Student: The target is a DM2 domain-containing protein from Pentapetalae.

Its sequence is: MLPQRMKKGIMDNPKKLATLIDLVNLPSTLREFVGQSQSSRLGCFRRVWSYIKDNNLQDPKNKNIVHCDEKLKSILLGKTQVELEELPMLIKLHFPKNQK

The starting minibinder, our first template, is: QPYVNSAGAYRALMALLDGMGRLADLDEATEEDLEEYRRRVEEVLSRMSPEYAEIWREIMDMAFAELEEKIRERKARQ

Tutor: Every structure and outcome here is a computed prediction, not a measurement.

Student: Is there any binding penalty from S6K/E58A?

Tutor: Yes, a large one is predicted. In the template, binder Glu58 forms salt bridges with target Arg41 and Lys92, while binder Ser6 only grazes target Asn64 and Glu85. The mutant cannot be placed reliably on the target. Losing the salt bridges is a plausible cause, though the new lysine may contribute.

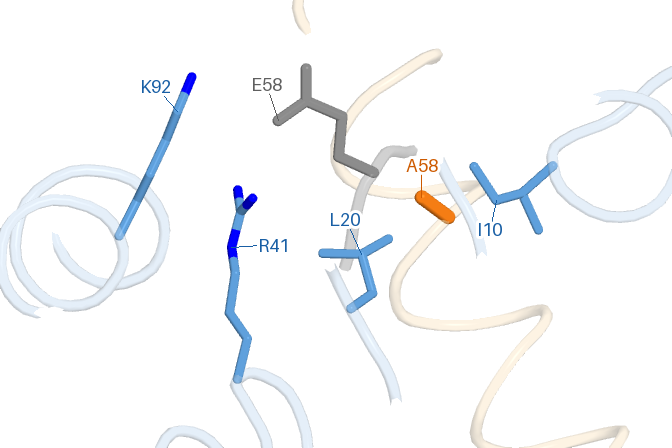
E58A near target Arg41 and Lys92, with the old side chain gray, the new one orange and target residues blue. Each close-up shows one of several predicted models, with close polar atoms joined by dashes; a bond that most other predictions lack is treated as absent in the text.

Student: Should I expect I55L/E68N to leave binding intact, or change it?

Tutor: Expect a change, much for the worse, with no dependable binding arrangement. Binder Ile55 normally rests against target Pro88 and Met89, and binder Glu68 brushes target Met6. Leucine is also hydrophobic but branches differently, so shape may matter, although the two mutations cannot be separated.

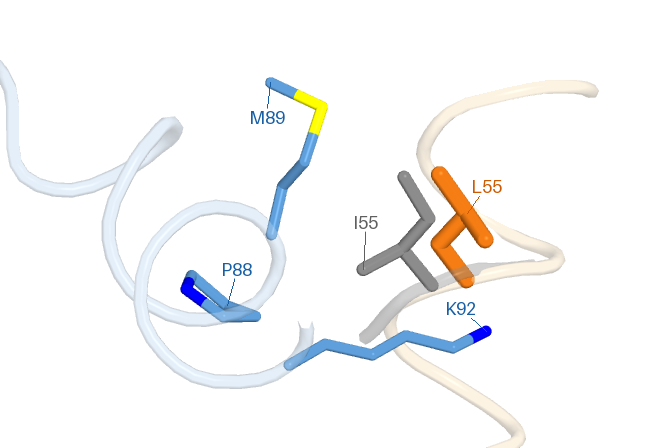
I55L overlaid on the template's pose, beside target Pro88, Met89 and Lys92.

Student: Does D18F/D61E weaken or strengthen binding?

Tutor: It sharply weakens predicted binding and leaves the docking uncertain. Asp18, on the binder's first helix, hydrogen-bonds to target Trp49 and pairs with target Lys53. Phenylalanine can do neither. Binder Asp61 has no lasting target contact, making D18F the likelier cause.

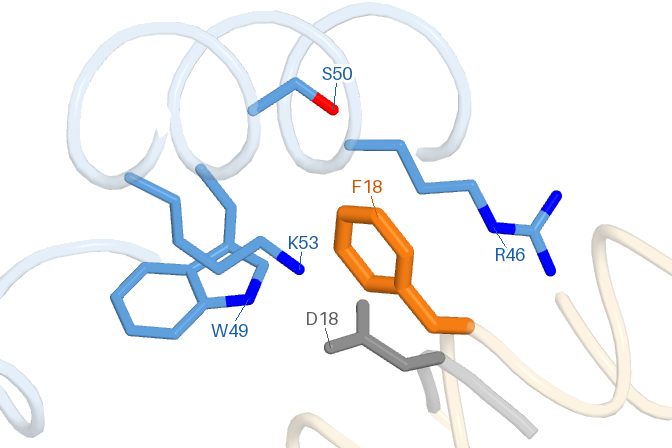
D18F with target Arg46, Trp49 and Lys53.

Student: If we introduce L17F/L34F, should the binder improve?

Tutor: No, expect a steep decline, with no clear bound structure. Binder Leu17 lies against target Phe45, where a rigid ring may not fit. Leu34, on the binder's second helix, has no steady target partner, but enlarging it could disturb the fold.

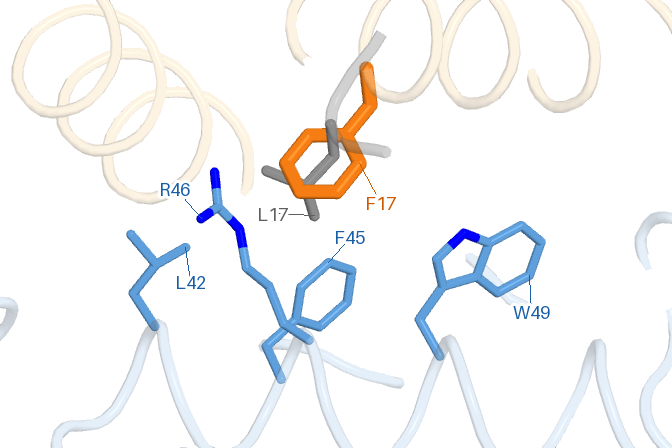
L17F among target Leu42, Phe45 and Trp49.

Student: Does A7I/M14E carry a binding penalty?

Tutor: Yes, a heavy one in the prediction, which no longer settles on a complex. Binder Ala7 touches target Asn64 from a loop, and binder Met14 nestles against target Phe45 and Trp49. Burying glutamate's charge beside those rings is probably costly, though A7I may share the responsibility.

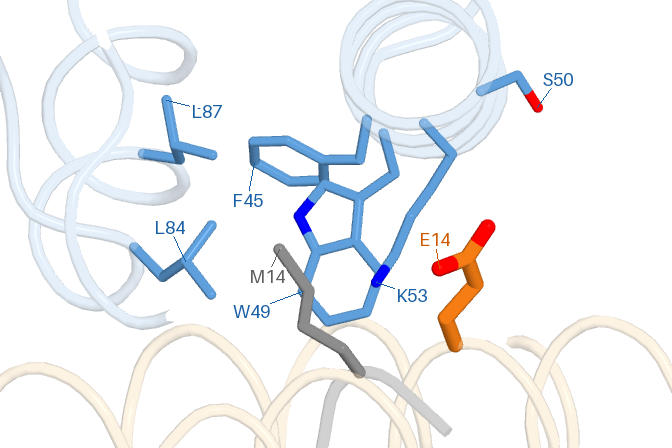
M14E beside target Phe45, Trp49 and Leu84.

Student: Would M20E alone preserve binding or alter it?

Tutor: Alter it: predicted binding is far worse, and the binder's placement becomes doubtful. Met20, on the binder's first helix, only skims target Arg46, so the contacts don't explain this. A nearby positive charge is evidently no guarantee that an acid will help.

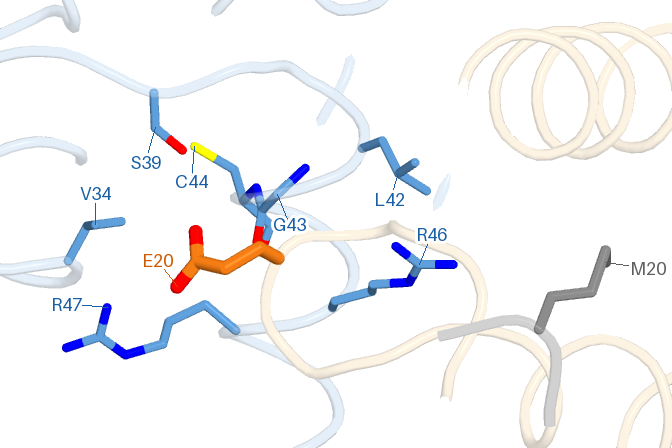
M20E laid onto the template's pose, near target Leu42, Arg46 and Arg47.

Student: Is binding weaker or stronger with G21L?

Tutor: Much weaker, as modelled, with no trustworthy fit. Binder Gly21 has only a faint contact with target Arg46. Leucine might crowd that spot or disfavor a backbone shape that glycine allows, but the contacts leave this open.

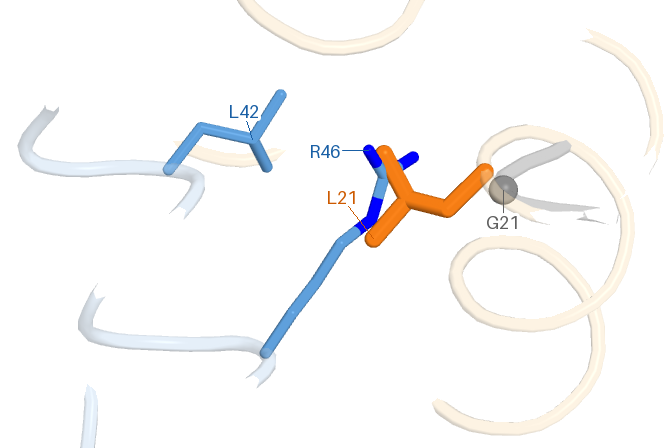
G21L superimposed on the template's pose, with target Leu42 and Arg46.

Student: Should we expect an improvement from D18F/M62V?

Tutor: No, expect a large decline and an unresolved interface. Binder Asp18 again gives up its polar links to target Trp49 and Lys53. Met62, on the binder's third helix, reaches target Leu20, Arg41 and Leu42, a span probably too wide for valine.

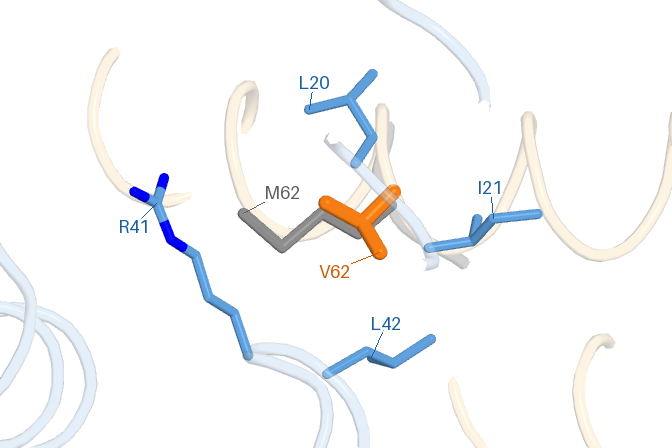
M62V facing target Leu20, Arg41 and Leu42.

Student: Any cost to binding from W56Y/I59Q?

Tutor: Yes, a severe predicted cost, and no convincing docking. Binder Trp56 sits against target Phe45, Glu85 and Pro88, and binder Ile59 meets that same phenylalanine. A smaller ring and a polar amide likely cover this largely hydrophobic patch poorly.

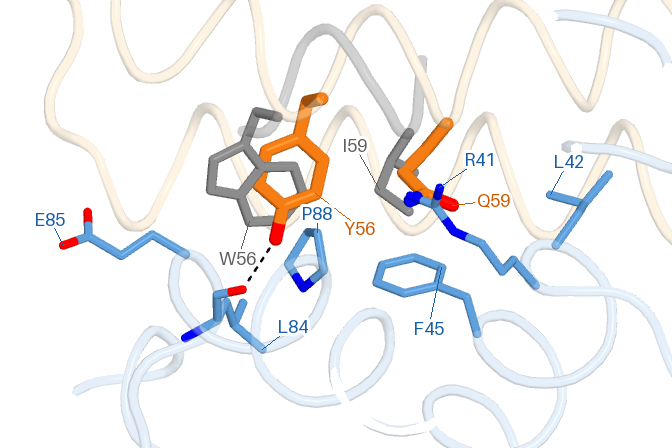
W56Y/I59Q with target Phe45, Glu85 and Pro88.

Student: Should A7P/A9P leave binding intact, or change it?

Tutor: Change it for the better, by prediction, so this mutant becomes the template. Binder position 7 loses its contact with target Asn64, and neither proline steadily touches the target. However, binder Arg11 now meets that asparagine, and binder Trp56 gains a hydrogen bond to the backbone of target Glu85. Proline restricts backbone motion, so one or both may help organize the start of the first helix.

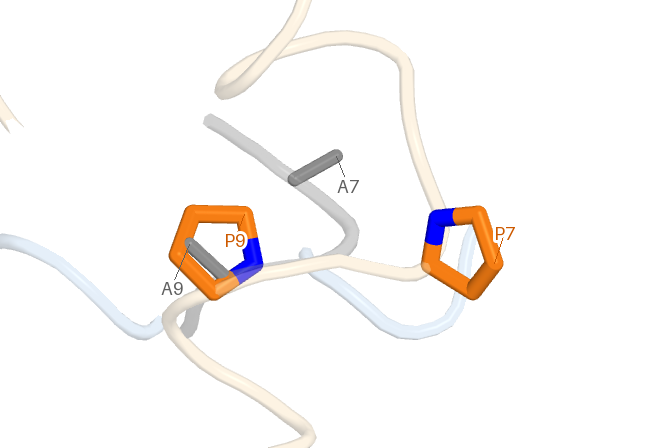
A7P/A9P with the old binder laid onto the new pose and no target residue close enough to draw.

Student: On that template, does Y10R/E58M weaken or strengthen binding?

Tutor: It greatly weakens computed binding, leaving the mutant's contacts unknown. Binder Tyr10 leans on target Glu85 and hydrogen-bonds to it. Arginine could in principle pair with that acid, but neutral methionine cannot keep binder Glu58's salt bridges to target Arg41 and Lys92. Either mutation could be responsible.

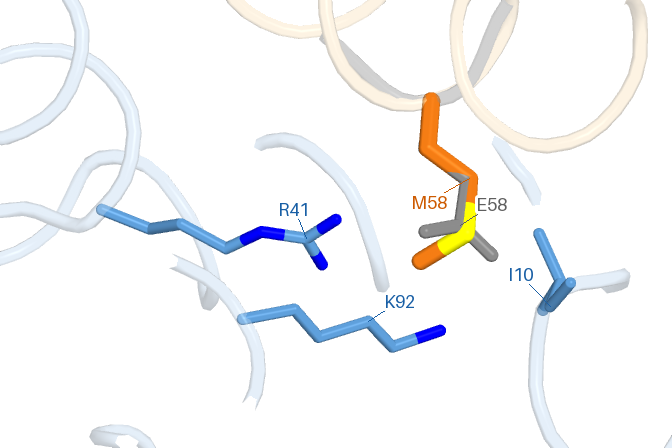
E58M overlaid on the template's pose, near target Arg41 and Lys92.

Student: If we make M14I/L17W, should the binder improve?

Tutor: No, expect it to fare far worse, without a well-defined complex. Binder Met14 contacts target Phe45, Trp49 and Leu84 in this template, and binder Leu17 shares the phenylalanine. A branched isoleucine and a bulky tryptophan may fit poorly there despite being hydrophobic.

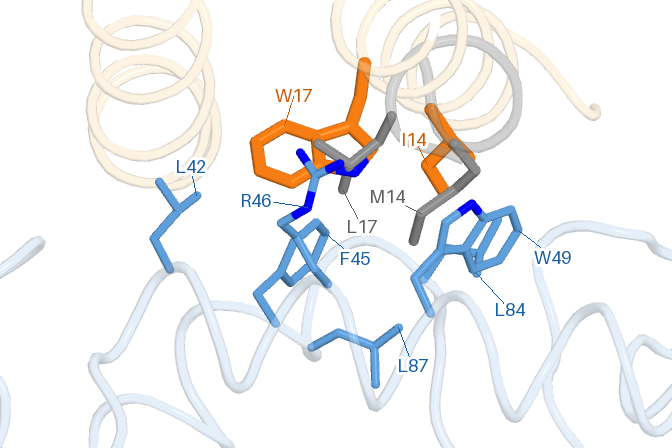
M14I/L17W beside target Phe45, Trp49 and Leu84.

Student: Is there a penalty for Y10W/E66G?

Tutor: Yes, a large predicted one, and the binder's position is uncertain. The larger ring may upset binder Tyr10's contact with target Glu85. Binder Glu66 touches target Leu42 and forms a salt bridge with target Arg46; glycine removes that side chain and may also loosen the third helix.

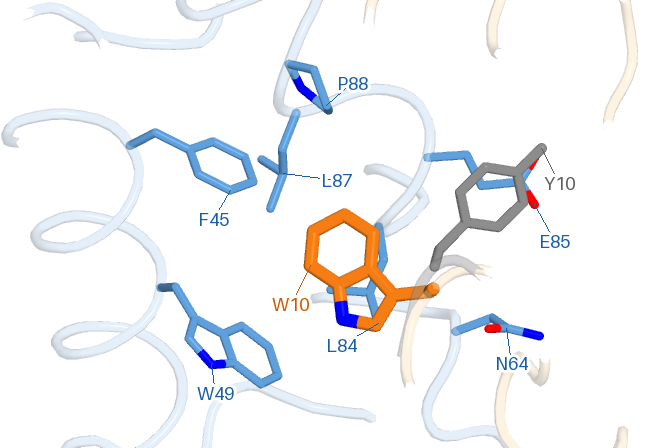
Y10W near target Asn64, Leu84 and Glu85.

Student: Should I expect binding to hold steady with E58W/M62D, or change?

Tutor: Expect a change, greatly for the worse, and a shifted pose. Binder Trp58 lies against target Arg41 and Lys92, with a backbone hydrogen bond to the arginine, but the glutamate's salt bridges are gone. Binder Asp62 pairs with target Arg41 and still touches target Leu42, but loses methionine's contact with target Leu20. The new interactions apparently cannot replace the old.

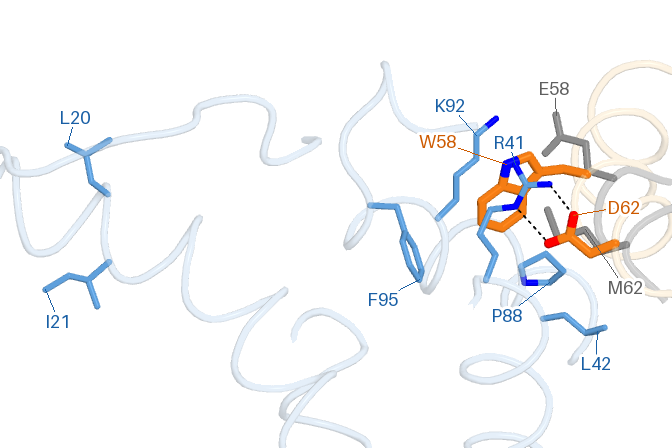
E58W/M62D with target Leu20, Arg41, Leu42 and Lys92.

Student: Does M62V/A63Y strengthen binding or weaken it?

Tutor: It weakens predicted binding drastically, and no reliable arrangement emerges. Binder Met62 and Ala63 both meet target Leu42. Valine may leave a gap while tyrosine crowds the neighboring space, though neither effect is isolated.

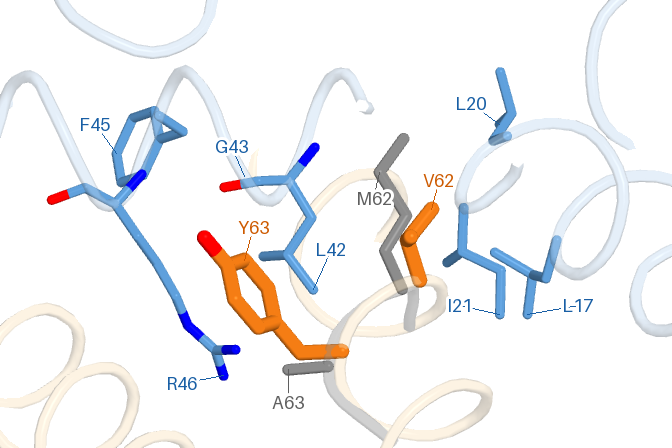
M62V/A63Y laid onto the template's pose, near target Leu20, Leu42 and Arg46.

Student: If we introduce I55V/R72I, should we expect improvement?

Tutor: Yes, improvement is expected, and this becomes the template. Binder Val55 keeps isoleucine's contacts with target Pro88 and Met89. Binder Ile72 lightly touches target Met11, where arginine had no steady partner, and binder Ala65 now meets target Leu20. Unlike leucine, valine retains isoleucine's branching near the backbone, which may suit the site, but the gain belongs to the pair.

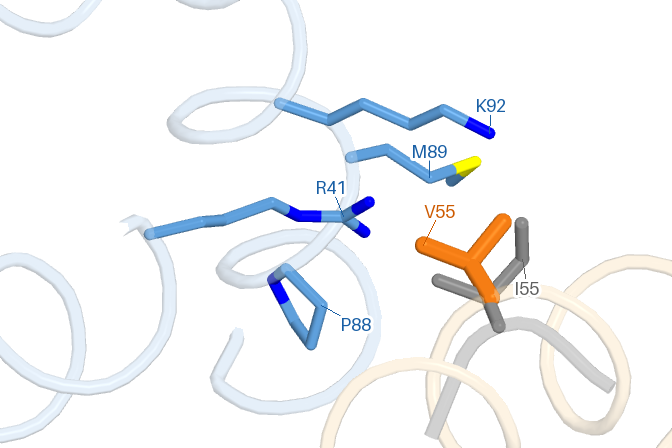
I55V beside target Pro88 and Met89.

Student: Any binding penalty from L17W by itself?

Tutor: Yes, a large one is predicted, with no credible docking. Binder Leu17 rests on target Phe45, and here its replacement alone is enough to do the damage. Limited room would fit all the mutants with an aromatic ring at this position.

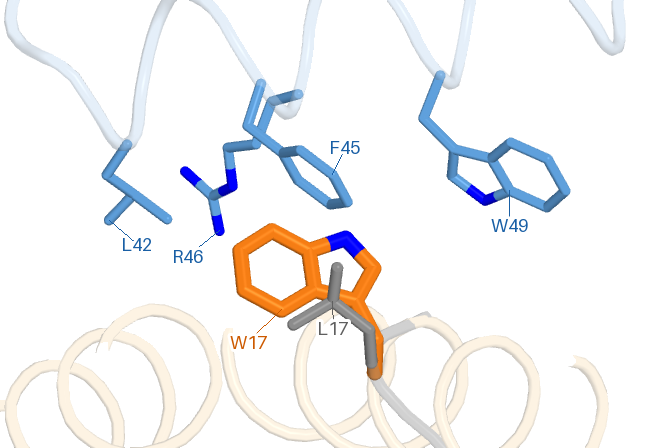
L17W among target Leu42, Phe45 and Trp49.

Student: Would Y10F/M62L leave binding intact, or change it?

Tutor: Change it for the worse, according to the prediction. Binder Leu62 keeps methionine's contacts with target Leu20, Arg41 and Leu42. Binder Phe10 still touches target Glu85, but loses tyrosine's hydrogen bond to it and the contact with target Leu84. Those losses or leucine's different shape could account for the decline.

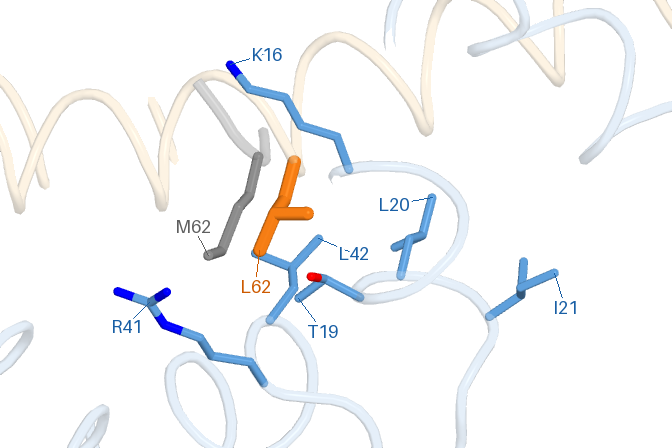
M62L facing target Leu20, Arg41 and Leu42.

Student: Does Y10P weaken or strengthen binding?

Tutor: It strengthens predicted binding and is carried forward. Binder Pro10 stays against target Leu84 and Glu85 without tyrosine's hydrogen bond, so that bond appears dispensable. Binder Met48 gains a contact with target Glu85, while binder Ala63 loses target Leu42. Proline may steady the start of the helix while preserving packing that the phenylalanine mutant lacks.

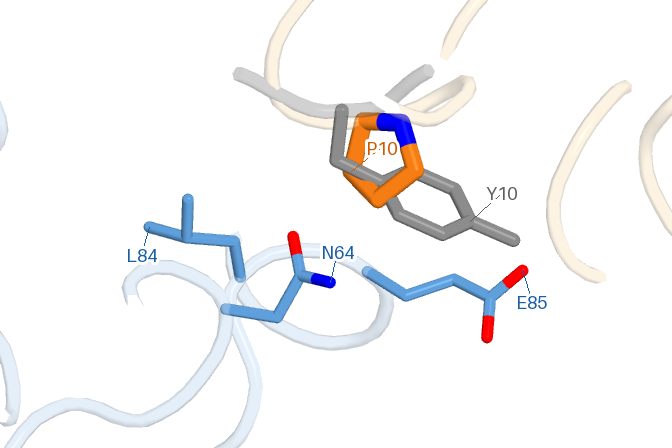
Y10P with target Asn64, Leu84 and Glu85.

Student: Which design is best overall?

Tutor: The one carrying A7P/A9P/Y10P/I55V/R72I. It is predicted to bind far better than the start, with a confidently modelled interface.

Its sequence is: QPYVNSPGPPRALMALLDGMGRLADLDEATEEDLEEYRRRVEEVLSRMSPEYAEVWREIMDMAFAELEEKIIERKARQ

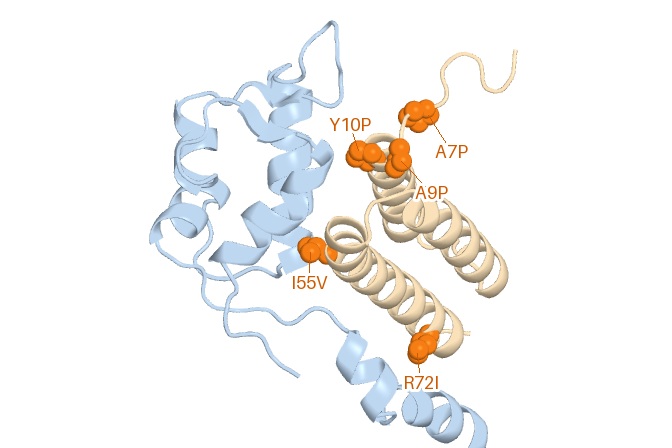
The final complex, with the target pale blue, the binder pale orange and side chains that differ from the start as orange spheres.

Student: So what does this target want from a binder?

Tutor: The predictions favor a closely fitted hydrophobic center. Binder Met14, Leu17, Trp56 and Ile59 gather around target Phe45, with the tryptophan also hydrogen-bonding to the backbone of target Glu85. Compact side chains suit the flanks: binder Pro10 on target Leu84 and Glu85, binder Val55 on target Pro88 and Met89, and binder Ala65 on target Leu20. The longer, flexible binder Met62 covers target Arg41 and Leu42.

Around that center, they favor acids facing the target's positive charges. Binder Asp18 pairs with target Lys53 and hydrogen-bonds to target Trp49. Binder Glu58 pairs with target Arg41 and Lys92, binder Glu66 with target Arg46, and binder Glu68 with target Lys16. Prolines near the start of the first helix are favored too.

Student: And what should I avoid?

Tutor: The clearest predicted liabilities in the binder are tryptophan at 17, glutamate at 20 and leucine at 21, each harmful alone. With less certainty, because the mutations come in pairs, the predictions also disfavor removing those acids, putting charged or polar groups at 14, 59 or 62, and adding bulk at 63. Even among hydrophobic side chains, they favor matching the size and branching to the site.